# Refining a minibinder against a Maricaulis STAS/SEC14 domain-containing protein

Target sequence: MTYTVAYQSAHRSAELTHHEKVDLQEIHESRKELARVANANSTRGALINILDSEIVAAPVDIIDNVRGLIEELKPGCRLAFVAVPEAQEVISMVVTTVAHGHGAKVMGFADLDEARSWIRGASRPA

Starting binder sequence: QTSEEQMQKFWELIGESRSPEEQLKILEKLVDEKEAYLDKVIAELKKKKDDDDDDDLEEKIKSKEKRKERNRQFLDAFKEEVARQ

A model of the two together, with the target as the first chain:
Amino acid sequence: MTYTVAYQSAHRSAELTHHEKVDLQEIHESRKELARVANANSTRGALINILDSEIVAAPVDIIDNVRGLIEELKPGCRLAFVAVPEAQEVISMVVTTVAHGHGAKVMGFADLDEARSWIRGASRPA
Amino acid sequence: QTSEEQMQKFWELIGESRSPEEQLKILEKLVDEKEAYLDKVIAELKKKKDDDDDDDLEEKIKSKEKRKERNRQFLDAFKEEVARQ
Repeated sequence: MTYTVAYQSAHRSAELTHHEKVDLQEIHESRKELARVANANSTRGALINILDSEIVAAPVDIIDNVRGLIEELKPGCRLAFVAVPEAQEVISMVVTTVAHGHGAKVMGFADLDEARSWIRGASRPA
Repeated sequence: QTSEEQMQKFWELIGESRSPEEQLKILEKLVDEKEAYLDKVIAELKKKKDDDDDDDLEEKIKSKEKRKERNRQFLDAFKEEVARQ
């Protein structure tokens, strides 16, 4: 179980990065730390990077975790989810759709730099 | 249509106003397409395993079967989320 949470002042983001297999315990712990760092620094966004990981927690628990994160983050905090297009396509789509349904300003990305740019204020074309 | 193109289109659709029921239909189509793709890959691996009883092939088959099950579990969990709304 390995993850890092870092405040990236240059991007105004709190960034959670998962590595290897990610179980329910890691999801719970990392969510709380991500929200803590984001709120303590009043970041513009929070970013979850699963590119180098396999999320093995049950889907219902992942959805519950997303809901809990949105409830913990300050209003208006952007949420970026960075995932591998083919291997992590379904989880990324479910997570972003759930977050959107709960009122989060959320977006999915395959590229970390694009996610950071969006958090800083880049718009998506209409 | 590649998986990368599908994901891009889906993320663009998230930026639009879409009902939960419409989002569910889009996700169902995605999961069905991924399942069909995985079924083809599994069938090919099983043919190779019949010709060469390789433990690596057995492991790859199990991995793809697990991926199918997990994709379906995500869809089911999302259906429950939509039903609550």

The target was a STAS/SEC14 domain-containing protein from an unclassified Maricaulis, or possibly one domain of it. The site centred on a helix presenting target V90, M93, V94, T97 and V98, beside a nonpolar patch formed by target P59, V60, I62 and I63. Target E86, E89, R67, H100 and H102 made a polar rim. The 85-residue binder met this surface with all three of its helices.

All structures and outcomes described here were computed predictions, unverified by measurement. Each candidate was made from the best design so far, called the incumbent, and every replacement was in the binder.

1. The first candidate combined R67->I and Q73->E in helix 3. Binder R67 had rested against target A87, while Q73 grazed target P59. After these replacements, predicted affinity was about level with that of the incumbent, which stayed. I67 still met target A87 and binder K64 gained a salt bridge to target E86, but lost contacts with target V56 and H102 may have offset this.

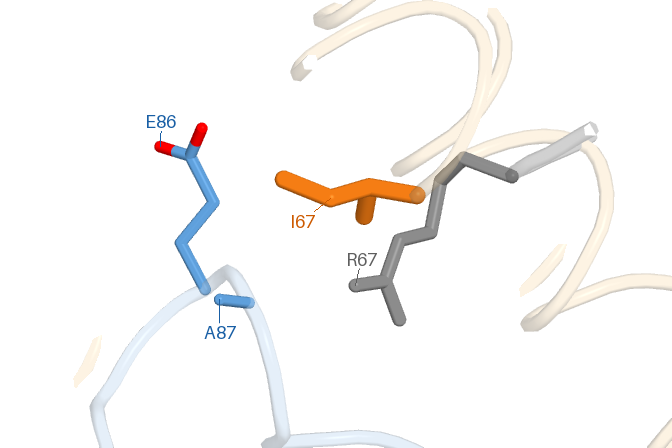
R67->I beside target E86 and A87, with the old side chain gray, the new one orange and target residues blue. The close-ups each come from a single predicted structure, whose polar contacts are dashed; a bond that most other predictions lack is treated as absent in the text.

2. Q23->Y was paired with E81->L. Binder Q23 had touched target T97, while E81 lay against target I63, formed a salt bridge with target R67 and hydrogen-bonded to target H102. Modelled binding was severely impaired, and the candidate could not be placed reliably on the target. Leucine cannot make either polar bond, although the bulky tyrosine may also have contributed.

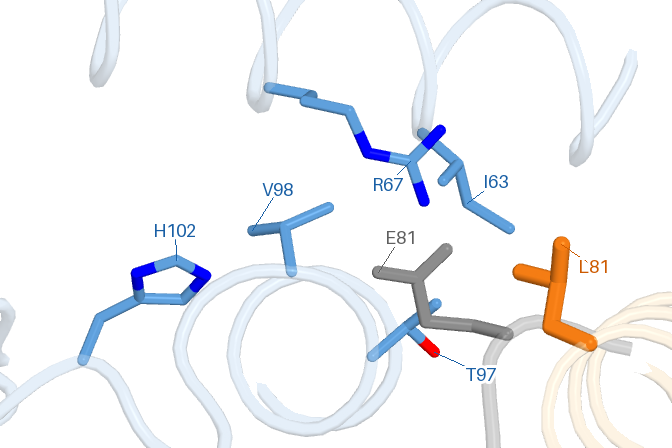
E81->L among target I63, R67, T97, V98 and H102.

3. E12->A accompanied Q73->E. Binder E12 had no lasting partner, and Q73 only brushed target P59. In the computed complex, this candidate bound about as favorably as the incumbent and was not kept. A12 skimmed target R124 and E73 skimmed target P59, suggesting that both positions were peripheral.

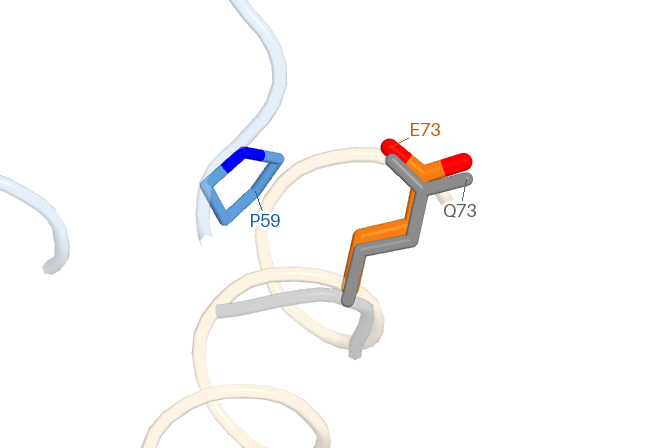
Q73->E beside target P59.

4. K34->M and E81->D altered two charged positions. Binder K34, in helix 2, had formed salt bridges with target E86 and E89, and E81 with target I63's neighbor at the site, R67. Built into the incumbent, the pair was predicted to loosen binding greatly. No dependable arrangement of the complex emerged. Methionine lacks a charge and aspartate has less reach than glutamate, so both sets of salt bridges may have suffered.

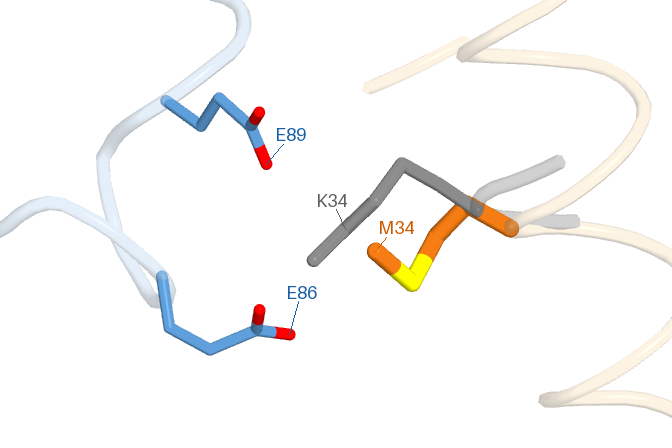
K34->M near target E86 and E89, with the candidate laid onto the earlier design's pose.

5. Q23->L and E81->Q replaced the binder's contact with target T97 and its link to target I63, R67 and H102. Versus the incumbent, the candidate was expected to bind far worse, and its position on the target was uncertain. All three candidates lacking E81 had now behaved alike, which pointed to a sensitive position, though each carried a second replacement.

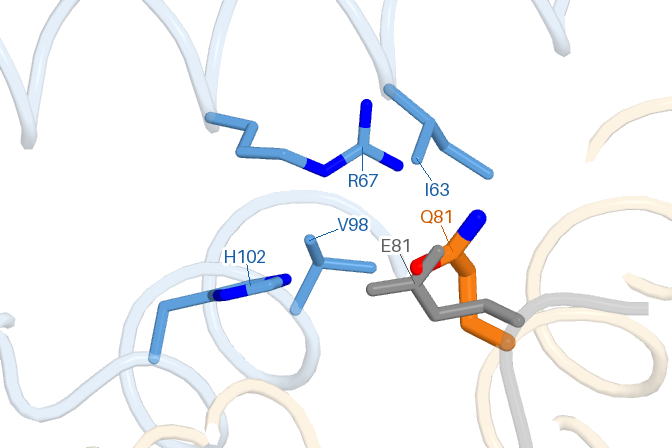
E81->Q near target I63, R67, V98 and H102, with the candidate laid onto the earlier design's pose.

6. I14->S was combined with K34->N. Binder I14, in helix 1, had met target H100 through packing and a backbone hydrogen bond, while K34 paired with target E86 and E89. Computed affinity decreased relative to the incumbent. Neither new residue held a steady contact, and binder E81 lost its salt bridge to target R67. The smaller side chains probably fell short of the surface.

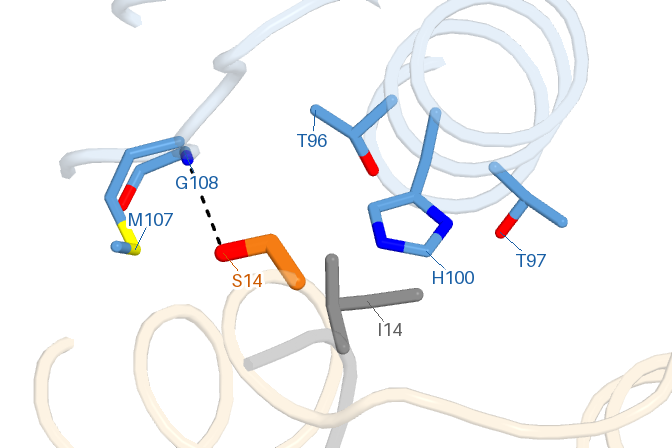
I14->S among target T96, T97, H100, M107 and G108.

7. L30->H and K34->A both lay in helix 2. Binder L30 had leaned on target E89 and M93, next to the salt bridges of K34. After the replacements, predicted affinity roughly matched that of the incumbent, which remained. H30 still met target M93, A34 had no stable partner, and binder S3 reached target P85. The K34 salt bridges therefore seemed dispensable in this setting.

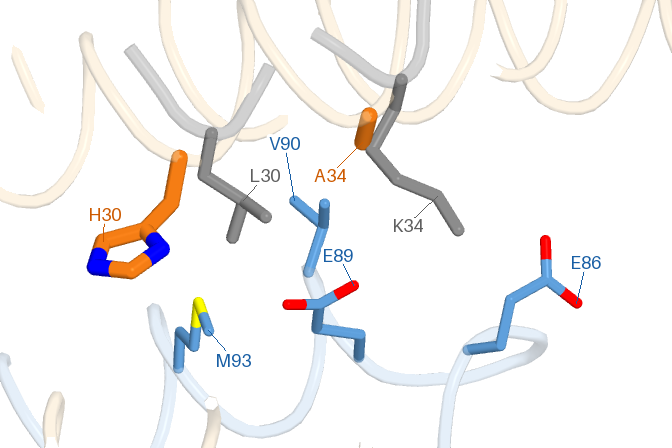
L30->H and K34->A near target E86, E89, V90 and M93.

8. R67->I returned alongside F74->T. Binder R67 had touched target A87, and F74 had lain among target P59, I62, V90, I91 and V94. Modelled binding improved, and this candidate became the incumbent. T74 kept all those neighbors except target I62, I67 met target E86 and A87, and binder K64 formed a salt bridge with target E86. Since R67->I had brought no gain in candidate 1, the compact threonine may have let helix 3 settle better, alone or together with the isoleucine.

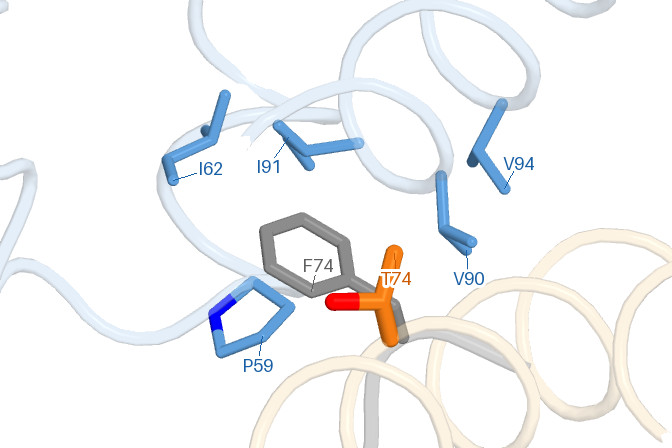
F74->T among target P59, I62, V90, I91 and V94.

9. F10->D came with K34->S. Binder F10 had covered target M93, while K34 lay along target V90 and M93 and paired with target E89. In the computed complex, the candidate bound far less favorably than the incumbent. D10 remained against target M93, S34 scarcely reached target E89, and binder W11 shifted from target T96 and M107 to F109. A charge against nonpolar methionine was a likely cost, perhaps compounded by losing the lysine's packing.

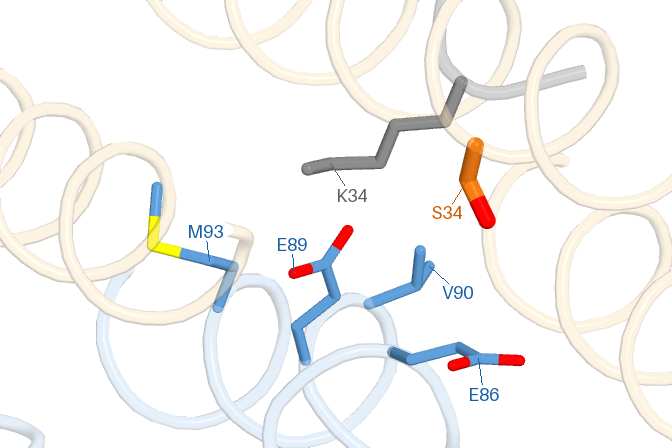
K34->S near target E86, E89, V90 and M93.

10. L27->A was joined by K64->R. Binder L27, in helix 2, had pressed on target M93, and K64 had paired with target E86. Introduced into the incumbent, the replacements loosened predicted binding. A27 hardly reached target M93, and R64 held no steady contact despite keeping the positive charge. Lost nonpolar packing, the lost salt bridge or both could have been responsible.

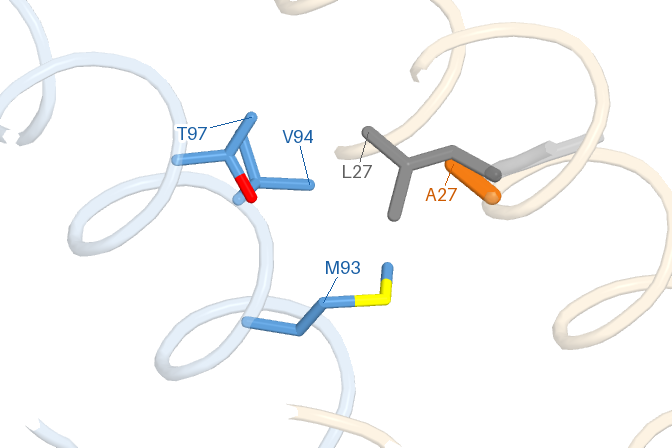
L27->A near target M93, V94 and T97.

11. M7->Q was paired with E81->Y. Binder M7 had touched target G108, while E81 met target I63 and R67 but sat near the like charge of target D64. Versus the incumbent, the candidate was predicted to bind better, and it took over. Y81 lay against target I63 and V98 and hydrogen-bonded to target H102, while binder Q7 and S3 reached target F109 and A110, respectively. Tyrosine plausibly offered a combination of broad packing and hydrogen bonding that leucine, aspartate and glutamine lacked, but its contribution was not isolated.

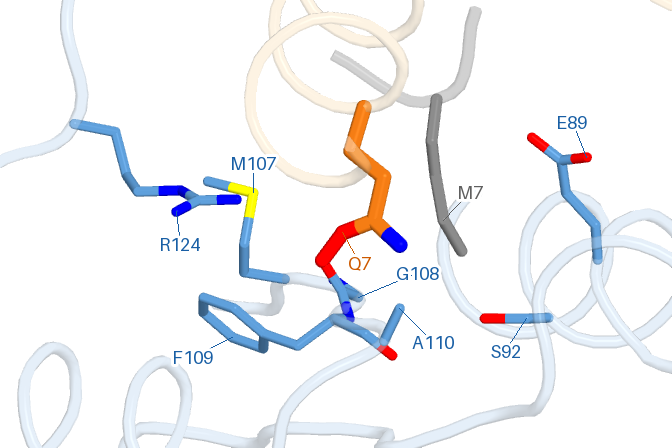
M7->Q among target E89, S92, M107, G108, F109, A110 and R124.

12. Q6->R and Q23->E introduced opposite charges. Binder Q6 had grazed target E89, and Q23 had rested on target T97. With the incumbent as reference, computed affinity decreased. E23 kept its contact, but R6 found no lasting partner, and helix 1 lost its hold on target F109 and A110 while gaining contacts along the central target helix. That rearrangement may have been unfavorable here.

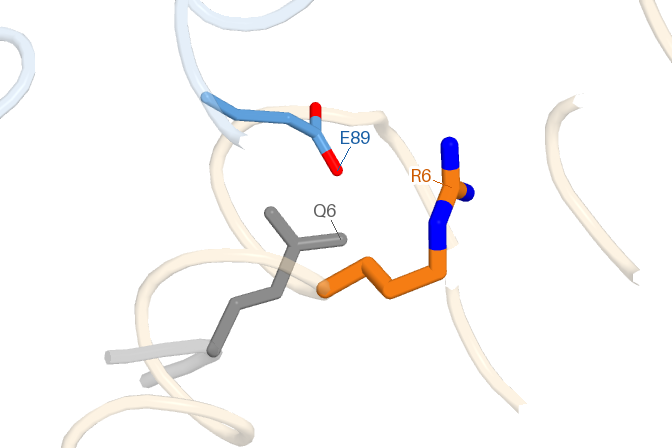
Q6->R beside target E89.

13. V31->L accompanied Y81->R. Binder V31, in helix 2, had touched target V90, and Y81 had engaged target I63, V98 and H102. After the replacements, the binder showed a predicted loss of affinity. R81 retained those partners and added a salt bridge to target D64, but L31 left target V90 and binder S3 left target A110. Leucine may have fitted less well than valine, although a cost from arginine could not be excluded.

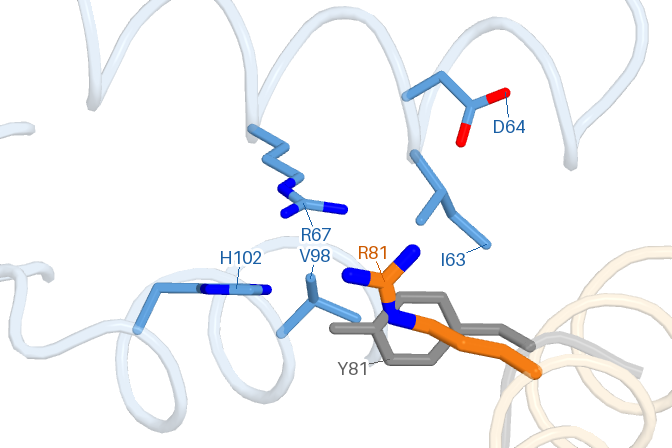
Y81->R among target I63, D64, R67, V98 and H102.

14. E4->Q and G15->V both lay in helix 1. Binder E4 had sat near the like charge of target E114, and G15 had no steady partner. Modelled binding improved, making this the incumbent. Q4 hydrogen-bonded to target E114 and V15 rested against target H100. The helix also traded contacts with target F109 and A110 for others with target E89 and M93. Relief of repulsion and added nonpolar surface were both plausible causes.

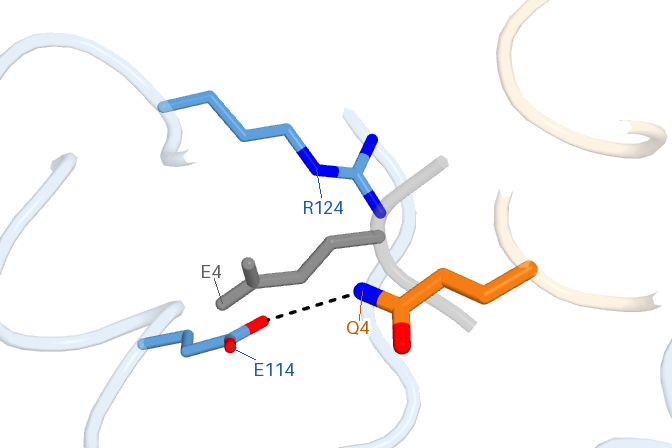
E4->Q near target E114 and R124, with the old binder laid onto the new pose.

15. Q23->E reappeared with K46->E. Binder Q23 had met target T97, while K46, also in helix 2, made no stable contact. In the computed complex, the candidate bound about as favorably as the incumbent, which was retained. E23 still met target T97 and E46 stayed free. This tolerance suggested that Q6->R had been the costlier part of candidate 12, though the backgrounds differed.

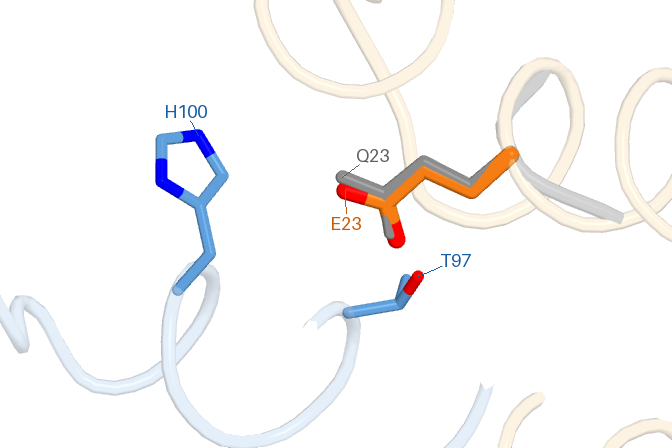
Q23->E near target T97 and H100.

16. D54->A was combined with Q73->E. Binder D54 occupied a loop with no regular target contact, and Q73 brushed target P59. Built into the incumbent, the pair roughly preserved predicted binding and was not adopted. A54 remained free, and E73 lay more fully against target P59, apparently too small a change to matter.

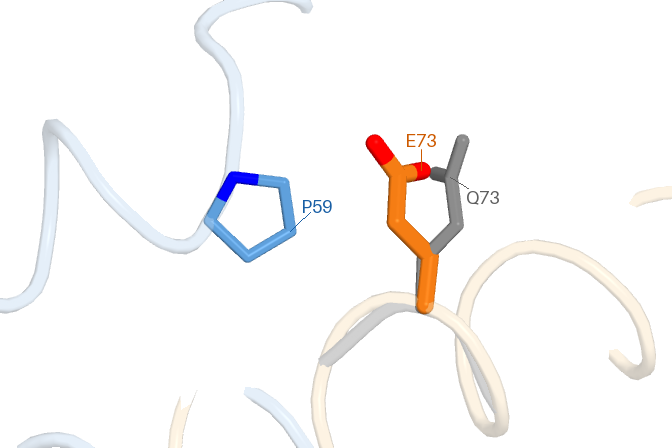
Q73->E next to target P59.

The best design was candidate 14, carrying E4->Q, M7->Q, G15->V, R67->I, F74->T and E81->Y. It was predicted to bind far better than the starting design, and its interface was modelled with confidence.

Final binder sequence: QTSQEQQQKFWELIVESRSPEEQLKILEKLVDEKEAYLDKVIAELKKKKDDDDDDDLEEKIKSKEKIKERNRQTLDAFKEYVARQ

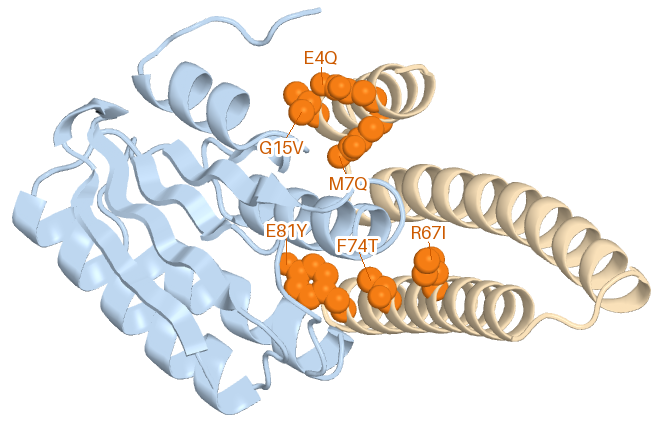
The whole final complex, with the target pale blue, the binder pale orange and side chains that differ from the start as orange spheres.

Overall, the predictions favored largely nonpolar cover for the target helix running from V90 to H100, supplied by binder W11, I14, V15, L27, L30, V31 and F78. They favored compact threonine at binder position 74, between target P59 and V94, and tyrosine at 81, able to pack on target I63 and V98 while bonding to H102. At the acidic rim, the preferred design placed neutral Q4 by target E114, K64 by target E86 and the seemingly less essential K34 by target E89. Binder R70 held the backbone of target I55 and A57.

The predictions disfavored candidates that put a charge at binder position 10, shrank I14 or L27, enlarged V31, placed arginine at 6, 64 or 81, or used leucine, aspartate or glutamine at 81. Because replacements always came in pairs, each of these preferences remained an inference. The changes tried at binder positions 12, 46, 54 and 73 made little predicted difference.